# Reading an antibody interface with a DUF302 protein

A single phenylalanine is the only aromatic residue in this site on a bacterial DUF302 domain-containing protein. It sits on a strand, in a surface that also includes helices carrying both aliphatic and charged side chains. The binder is an antibody Fv.

Target sequence: MNQLYVREAQGSVDVTGLRLEAAVQAHKFGVIGVIDLKGKMAEKGVAFDNECRIFEVCNPVRAKQVLTKDMRIATALPCRIAVYEEGGKVKVATLLPTETLRLFAVPELEPVAQEIETEIKAMIDEATRG

Starting design: VH: EVQLVESGGGLVKPGGSLKLSCTASGFTFSDHEMSWVRQTPEKRLEWVAFISTHGTRIYYPDTVKGRFTISRDNAENTLYLQMSSLKSEDTAIYYCARTKHLLFEYWGLGTTLTVSS VL: DIQMTQSPSSLSASLGGRVTITCKASQDVQKALAWYQHKPGKGPRLLIHYASILQPGIPSRFSGSGSGRDYSFSISNLEPEDVATYYCLQVLKGISFGAGTKLELK

The predicted pose of the binder on its target:
């Protein structure tokens, strides 16, 4: 039913981004990219009112585990965590890794997907808690 | 390599105006947020202005709000600080800084503004 | 406004030694705190972010720790290149620097 994990942040988009990167590093993942979607839309002349930043996060060991089983899983990598404004609030969200990996029907990866999901939820909780 | 080169500093009387420029190279300027930070004669560091990648977010401290305007020209890889109603307290070395999550990652060498009678 | 009280204002230490600089915030800054090195004639250099995370390329003899309102920065195995002024910065609410600590070698 719910394929998303969503939490409300306690600070600005900027402070939330700082905390998220720190949490990603603490969980031994890396931030391989940050995409400023509001800025990218403005670059092309498209106005958009809400901040929206996409953090691309990766753990190379985990990436190897899943790709060794099915290279098509590359279409779902890296994991992406969004930090965005909605309804006057800052939120942090991700698609659940267990839901994403289920699309590939590789049941032996379910334990790996659950471990990745646990880590990413913890990162989001650390970036959003008061 | 990241390079930030500030220019436009000088001597100005109180109440005057001056515009600083900062030319960026070695990175995709339009992908990065930028700031101005100054060092006073007392060696204190003070944040002065912030601008997001395309100017959709702009922040100032109360000390300069209404007197200073940050802007950028992404086609020319240039950051600006328009200063007006200058006070002796604005005397400082002004640094251009590439910014991420409000942290100043890379700084230029600075340009000096002196405000005196 | 969050005020940062940085101590000491100056210090002197021997090569190979260890020094510690502190910053105390007027409010909890939730580790949204960084440490900078500034040498005359150059721009400041970001050393540590989020209280304890070293920037890429920064030697491991630099370290940071702390939480809440109380933060520390240390340099071990002091080298001549470490002569500089050091500043803390908080970015949780507004943006404010500590007053700085000038480090000299004996």
């Amino acid at each position: 039913m719910n394929q998303l994990y969503v939490r409300e942040a306690q600070g600005s988009v900027d402070v939330t981004g700082l905390r998220l990167e720190a949490a990603v590093q603490a969980h031994k993942f890396g931030v391989i990219g940050v995409i400023d979607l509001k800025g990218k839309m403005a670059e092309k002349g498209v106005a958009f009112d809400n901040e929206c930043r996409i953090f691309e996060v990766c753990n190379p060991v985990r990436a190897k585990q899943v790709l060794t089983k099915d290279m098509r899983i590359a279409t779902a990598l890296p994991c992406r965590i969004a930090v965005y404004e909605e309804g006057g609030k800052v939120k942090v969200a991700t698609l659940l890794p267990t839901e994403t990996l289920r699309l590939f029907a590789v049941p032996e990866l379910e334990p790996v997907a659950q471990e990745i999901e646990t880590e990413i939820k913890a990162m989001i909780d650390e970036a959003t808690r008061g | 390599e990241v390079q930030l080169v500030e220019s436009g500093g000088g001597l100005v009387k109180p109440g005057g105006s001056l515009k600083l420029s900062c030319t960026a190279s070695g990175f995709t300027f339009s992908d990065h947020e930028m700031s101005w930070v100054r060092q006073t004669p007392e060696k204190r560091l003070e944040w002065v202005a912030f601008i997001s990648t395309h100017g959709t977010r702009i922040y100032y401290p109360d000390t300069v709000k209404g007197r200073f305007t940050i802007s950028r020209d992404n086609a020319e890889n240039t950051l600006y600080l328009q200063m007006s109603s200058l006070k002796s307290e604005d005397t400082a070395i002004y640094y251009c800084a590439r910014t991420k999550h409000l942290l100043f990652e890379y700084w230029g060498l600075g340009t000096t503004l002196t405000v005196s009678s | 406004d969050i005020q940062m009280t940085q101590s000491p204002s100056s210090l002197s230490a021997s090569l190979g030694g260890r020094v510690t600089i502190t910053c105390k915030a007027s409010q909890d800054v939730q580790k949204a705190l960084a440490w900078y090195q500034h040498k005359p004639g150059k721009g400041p250099r970001l050393l540590i972010h989020y209280a304890s995370i070293l920037q890429p390329g920064i030697p491991s003899r630099f370290s940071g720790s702390g939480s809440g309102r109380d933060y520390s920065f240390s340099i071990s195995n002091l080298e001549p290149e470490d002569v500089a002024t050091y500043y803390c910065l908080q970015v949780l609410k507004g943006i404010s620097f500590g007053a700085g600590t000038k480090l000299e070698l004996k």

Nothing here is measured in an assay: a model predicts every structure and every effect on binding. Antibody residues are labelled VH or VL and numbered sequentially along each chain; the others belong to the target. Each mutant is built on, and compared with, the best design so far, called the incumbent.

## VH Y59→F

Would ordering VH Y59→F give me a better binder than I have now?

Prediction: No, a roughly equivalent binder.

In CDR-H2, VH Y59 hydrogen-bonds to target D14. Phenylalanine lacks the hydroxyl and makes no lasting contact, so that bond appears to contribute little. The starting design remains the incumbent.

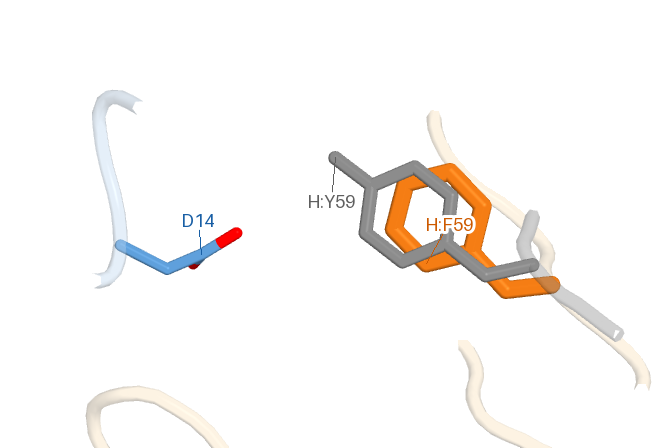
VH Y59→F is shown beside target D14, with the old side chain gray, the new one orange and the target blue. The close-ups each come from a single predicted structure, whose polar contacts are dashed; the description keeps to bonds found in a majority of the models.

## VH H101→K / VL L92→Q

Does binding survive VH H101→K / VL L92→Q intact?

Prediction: No, it weakens sharply.

VH H101 in CDR-H3 rests against target G17, L18, E21 and F55 and hydrogen-bonds to E21. VL L92 in CDR-L3 meets target V15. The mutant cannot be placed reliably and is dropped. Flexible polar side chains may suit these largely nonpolar patches poorly, but the two effects cannot be separated.

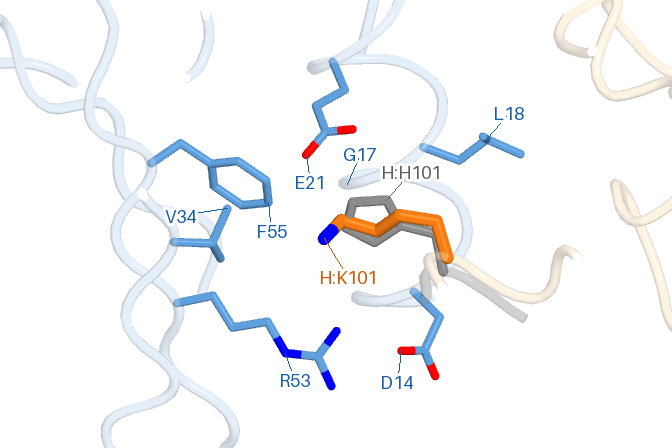
VH H101→K is shown among target residues including G17, L18, E21 and F55.

## VH T56→Y

Good or bad for binding: VH T56→Y?

Prediction: Very bad.

VH T56 in CDR-H2 lies against K38 on a target helix. With tyrosine there, the model finds no convincing bound arrangement. A plausible reading is that the position lacks room for a large ring. The incumbent keeps its threonine.

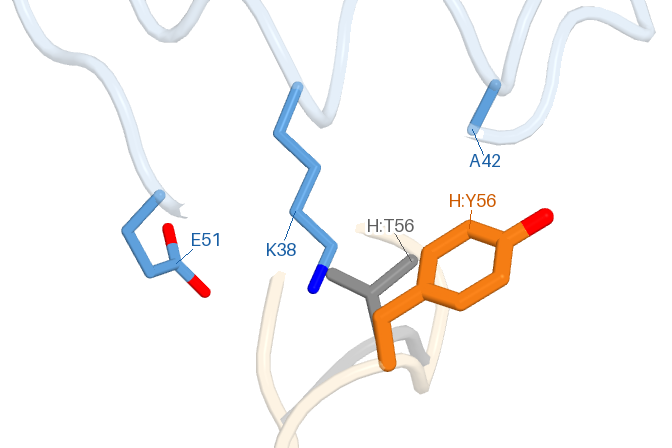
VH T56→Y is shown with target K38, A42 and E51.

## VH E33→W / VH L102→I / VH L103→F

Would ordering VH E33→W / VH L102→I / VH L103→F give me a better binder?

Prediction: No, a far worse binder.

VH E33 in CDR-H1 forms a salt bridge with target R53, despite lying near the acidic D14 and D36. In CDR-H3, VH L102 leans on target D14 and VH L103 grazes L18. The mutant's placement is uncertain, so lost charge pairing and added bulk are only possible explanations. None of these substitutions is kept.

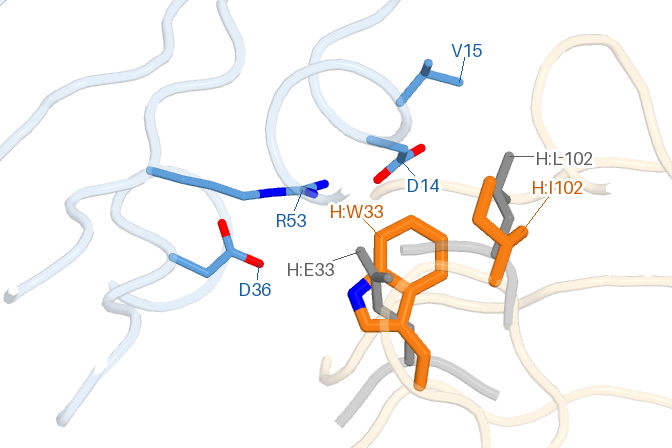
VH E33→W / VH L102→I is shown with target D14, V15, D36 and R53.

## VH T53→S / VH T56→I / VL Q30→Y

Does binding survive VH T53→S / VH T56→I / VL Q30→Y intact?

Prediction: No, it weakens.

In CDR-H2, VH S53 loses threonine's hydrogen bond to target D36, and VH I56 contacts A42 instead of K38. In CDR-L1, VL Y30 trades a hydrogen bond to target R19 for packing against Q10, R19 and G130.

Elsewhere, VH L103 settles onto target L18, but the salt bridges from VH D31 to K40 and VH E33 to R53 disappear, as does the close approach of VH E33 to D36. The new packing seems not to repay the lost polar contacts. The incumbent stands.

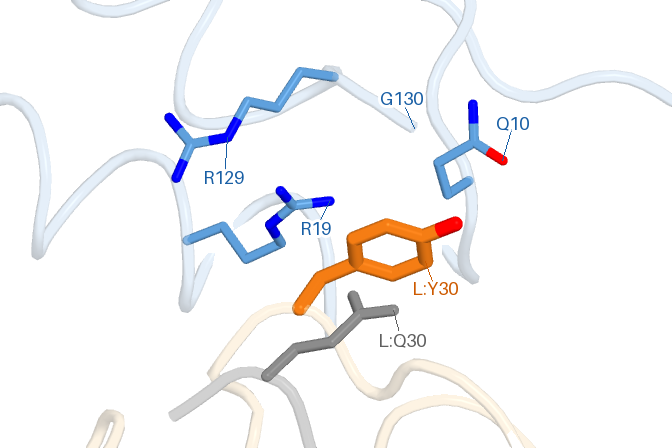
VL Q30→Y is shown with target Q10, R19, R129 and G130.

## VH H54→Y / VH H101→W / VL L92→D

Good or bad for binding: VH H54→Y / VH H101→W / VL L92→D?

Prediction: Good.

In CDR-H2, VH Y54 gives up histidine's hydrogen bond to the target G39 backbone but adds A42 to the packing against G39 and E43. VH W101 retains target G17, L18, F55 and the hydrogen bond to E21, and also reaches D14 and V34. VL D92 only brushes target V15, where leucine sits closely.

The larger rings plausibly cover more nonpolar surface, although no single substitution can take the credit. All three enter the new incumbent.

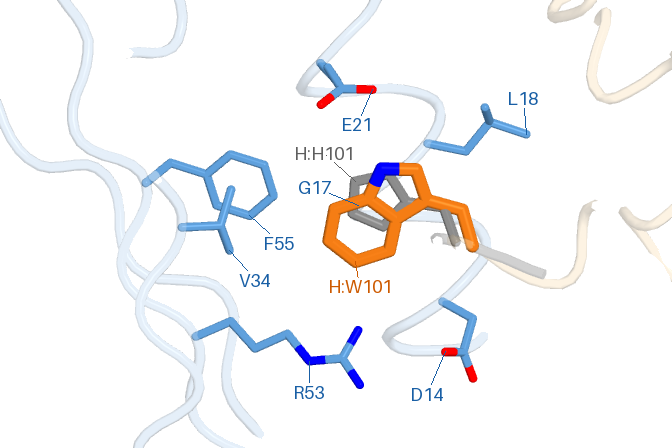
VH H101→W is shown with target D14, G17, L18, E21, V34, R53 and F55.

## VH Y54→H / VL V91→F

Would ordering VH Y54→H / VL V91→F improve on the binder I have now?

Prediction: No, it gives a much worse binder.

VH Y54 covers target G39, A42 and E43, while VL V91 in CDR-L3 lightly touches V15 and L18. The mutant has no dependable modelled complex and is set aside. The starting design docks with VH H54, which hints at crowding by the phenylalanine without isolating it.

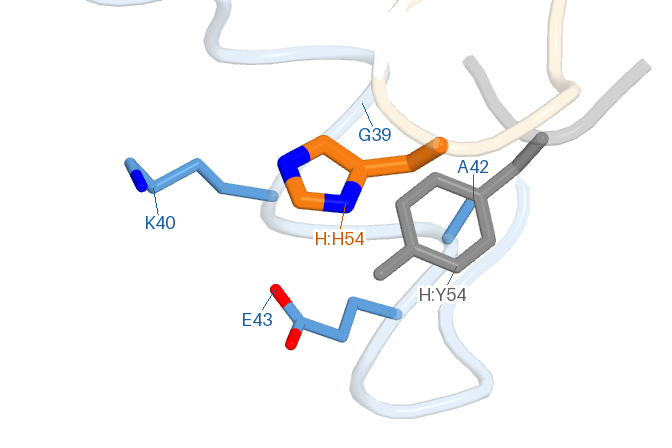
VH Y54→H is shown with target G39, K40, A42 and E43.

## VL Y50→R

Does binding survive VL Y50→R intact?

Prediction: No, it weakens greatly.

VL Y50 in CDR-L2 lies across L18, R19 and A22 on a target helix. The arginine mutant cannot be docked with confidence. Losing a broad ring and bringing positive charge near target R19 could both contribute. Tyrosine stays.

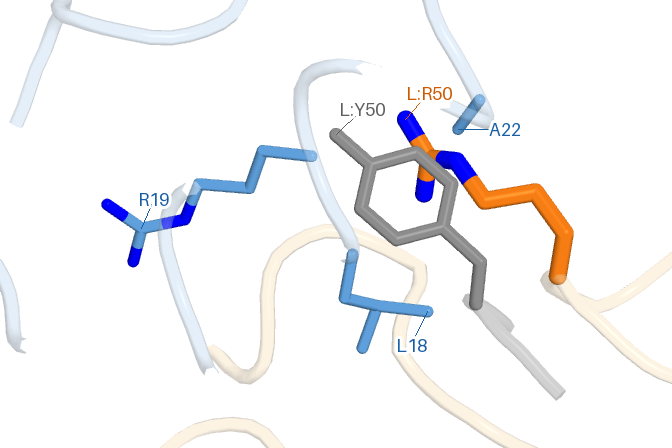
VL Y50→R is shown with target L18, R19 and A22.

## VH Y54→K

Good or bad for binding: VH Y54→K?

Prediction: Bad.

Lysine still touches target G39 and E43 but loses A42, and no salt bridge with E43 appears. VH L103 gains packing against target L18. This stretch of helix seems to prefer a flat ring to a flexible charged chain, and the incumbent is unchanged.

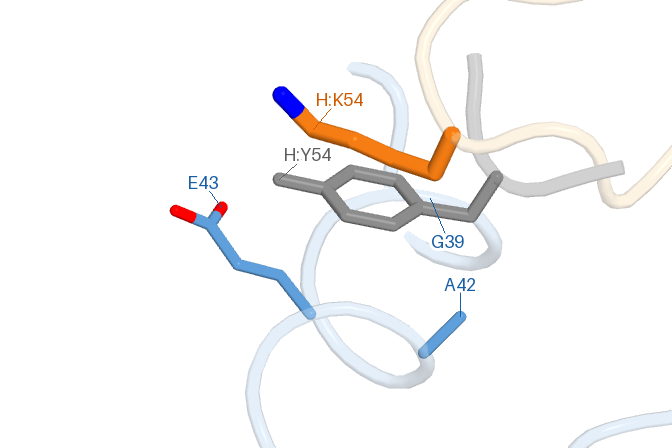
VH Y54→K is shown with target G39, A42 and E43.

## VH R57→S / VL V29→I

Would ordering VH R57→S / VL V29→I give me a better binder?

Prediction: Yes, a better binder.

VH R57 in CDR-H2 forms salt bridges with target D14 and E51 but sits near the positive R53. Serine replaces all this with a hydrogen bond to E51. In CDR-L1, VL V29 has no stable contact, whereas the backbone of VL I29 hydrogen-bonds to target R19. Meanwhile, VH W101 loses its hydrogen bond to target E21.

Relief of repulsion, a better-seated light-chain loop, or both could explain the gain. The pair is carried forward.

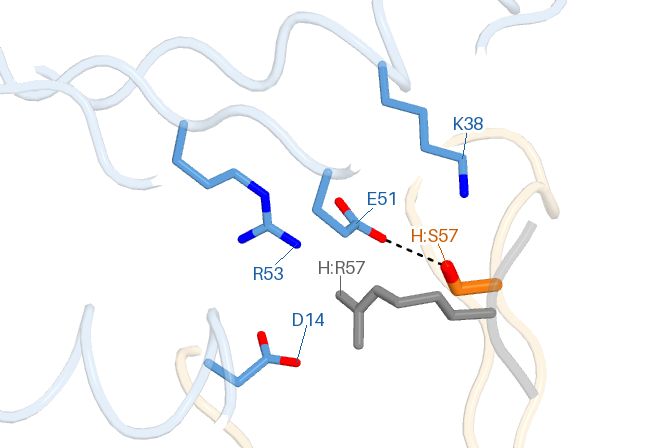
VH R57→S is shown with target D14, K38, E51 and R53.

## VH Y54→F

Does binding survive VH Y54→F intact?

Prediction: Yes, essentially intact.

Phenylalanine keeps target G39 and E43 and lets go of A42. Lysine loses the same contact and fares worse than tyrosine, so the ring probably matters more than either the hydroxyl or the reach to A42. With no gain, the incumbent retains tyrosine.

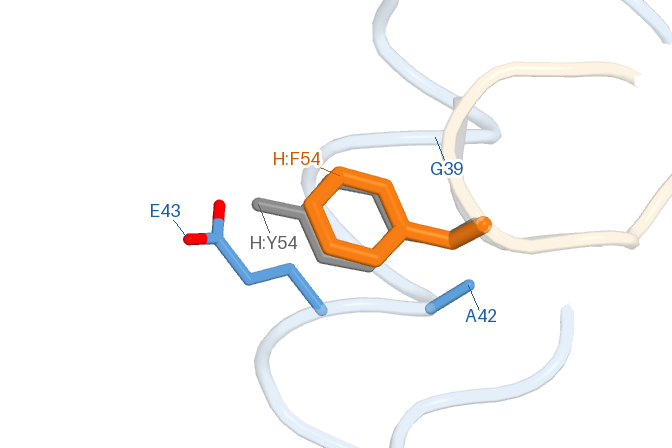
VH Y54→F is shown with target G39, A42 and E43.

## VH T56→A

Good or bad for binding: VH T56→A?

Prediction: Good.

Alanine preserves the contact with target K38, and neighboring VH S57 gains a hydrogen bond to that lysine. A smaller side chain may let the loop settle more closely. That fits the poor results with tyrosine alone and isoleucine in combination. This mutant becomes the incumbent.

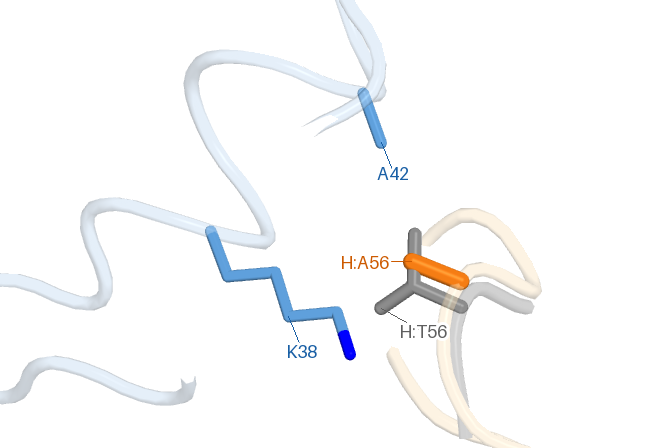
VH T56→A is shown with target K38 and A42.

## VL Q30→W / VL A32→Y

Would ordering VL Q30→W / VL A32→Y give me a better binder than I have now?

Prediction: No, a far worse binder.

VL Q30 now nestles against target R19 and G130, hydrogen-bonding through its own backbone to R19 and also to the backbone of G130. VL A32 skims target V15, L18 and R19. The mutant yields no trustworthy complex, perhaps because two large rings overcrowd CDR-L1. Neither is kept.

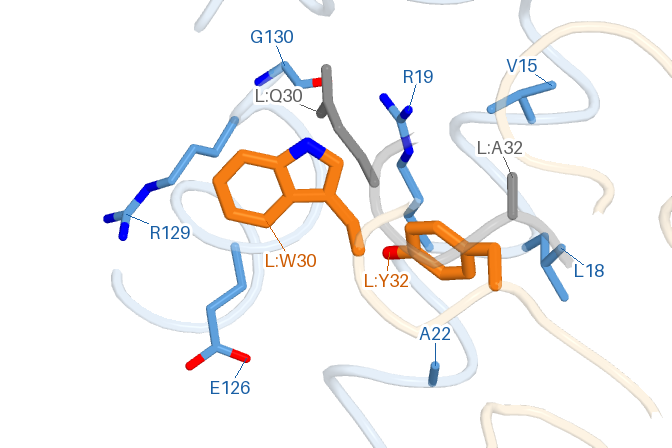
VL Q30→W / VL A32→Y is shown among target residues including V15, L18, R19 and G130.

## VH W101→H / VL Q30→H / VL D92→L

Does binding survive VH W101→H / VL Q30→H / VL D92→L intact?

Prediction: No, it weakens severely.

VH H101 regains packing and a hydrogen bond with target E21 but loses tryptophan's contacts with D14, V34 and R53. VL H30 touches target R19 and G130 without glutamine's hydrogen bonds. VL D92 forms a salt bridge with R19 in the incumbent, which leucine exchanges for a faint contact with V15. The VL I29 bond to R19 also goes.

A smaller ring and fewer polar partners for target R19 may both be costly. The incumbent holds.

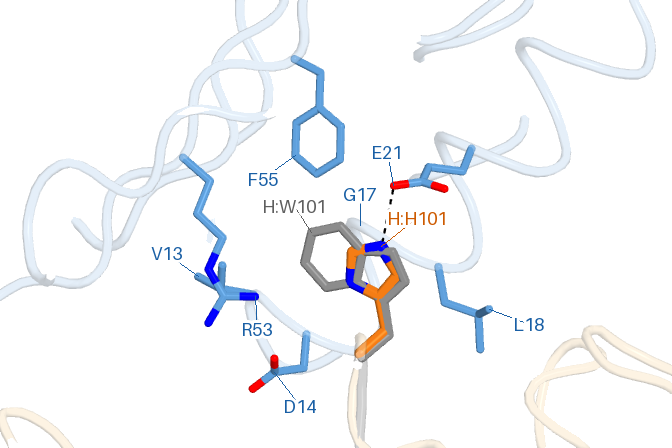
VH W101→H is shown with target V13, D14, G17, L18, E21, R53 and F55.

## VH Y54→H / VH W101→H / VL D92→L

Good or bad for binding: VH Y54→H / VH W101→H / VL D92→L?

Prediction: Bad, by a wide margin.

VH H54 contacts target G39 and E43 where tyrosine meets A42 and E43. VH H101 again loses target D14, V34 and R53, and VL L92 swaps the R19 salt bridge for packing against V15. VL I29 and VL Q30 lose their backbone bonds to R19, and VL Q30 its packing there.

Hydrogen bonds do appear: VH H54 to target E43, VH H101 to E21, VH T53 to D36 and VL Q30 to R19. They apparently cannot offset the losses, and the mutant is rejected.

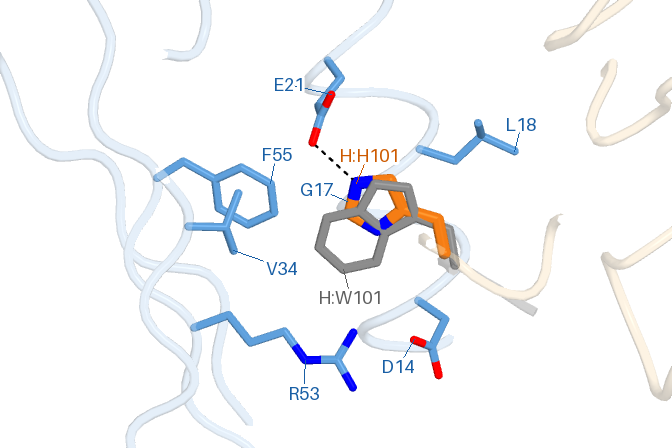
VH W101→H is shown with target D14, G17, L18, E21, V34, R53 and F55.

## What this target wants from a binder

The best design carries VH H54→Y / VH T56→A / VH R57→S / VH H101→W / VL V29→I / VL L92→D. It is predicted to bind far better than the start, with a confidently modelled interface.

Final design: VH: EVQLVESGGGLVKPGGSLKLSCTASGFTFSDHEMSWVRQTPEKRLEWVAFISTYGASIYYPDTVKGRFTISRDNAENTLYLQMSSLKSEDTAIYYCARTKWLLFEYWGLGTTLTVSS VL: DIQMTQSPSSLSASLGGRVTITCKASQDIQKALAWYQHKPGKGPRLLIHYASILQPGIPSRFSGSGSGRDYSFSISNLEPEDVATYYCLQVDKGISFGAGTKLELK

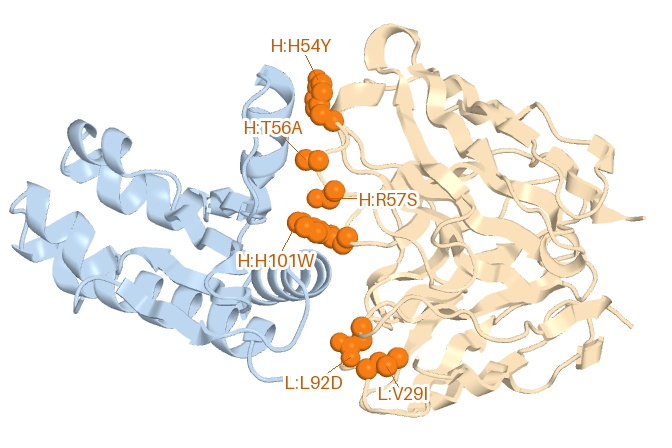
The whole final complex is shown with the target pale blue, the binder pale orange and side chains that differ from the start as orange spheres.

The predictions favor aromatic rings at three positions: tryptophan at VH 101 against target L18, V34 and F55, tyrosine or phenylalanine at VH 54 beside E43, and tyrosine at VL 50 across L18, R19 and A22. Near target K38 and E51, they favor small side chains, VH A56 and VH S57.

Target R19 is best served in these models by VL D92 and the backbones of VL I29 and VL Q30, while VH E33 and VH K100 pair with target R53 and E21. The evidence for VH W101, VH S57, VL I29 and VL D92 comes only from combined substitutions.

The predictions argue against bulk at VH 56 and against positive side chains replacing the rings at VH 54 or VL 50. More tentatively, they discourage new rings at VH 33, VH 103, VL 30, VL 32 and VL 91, each tested only alongside other changes.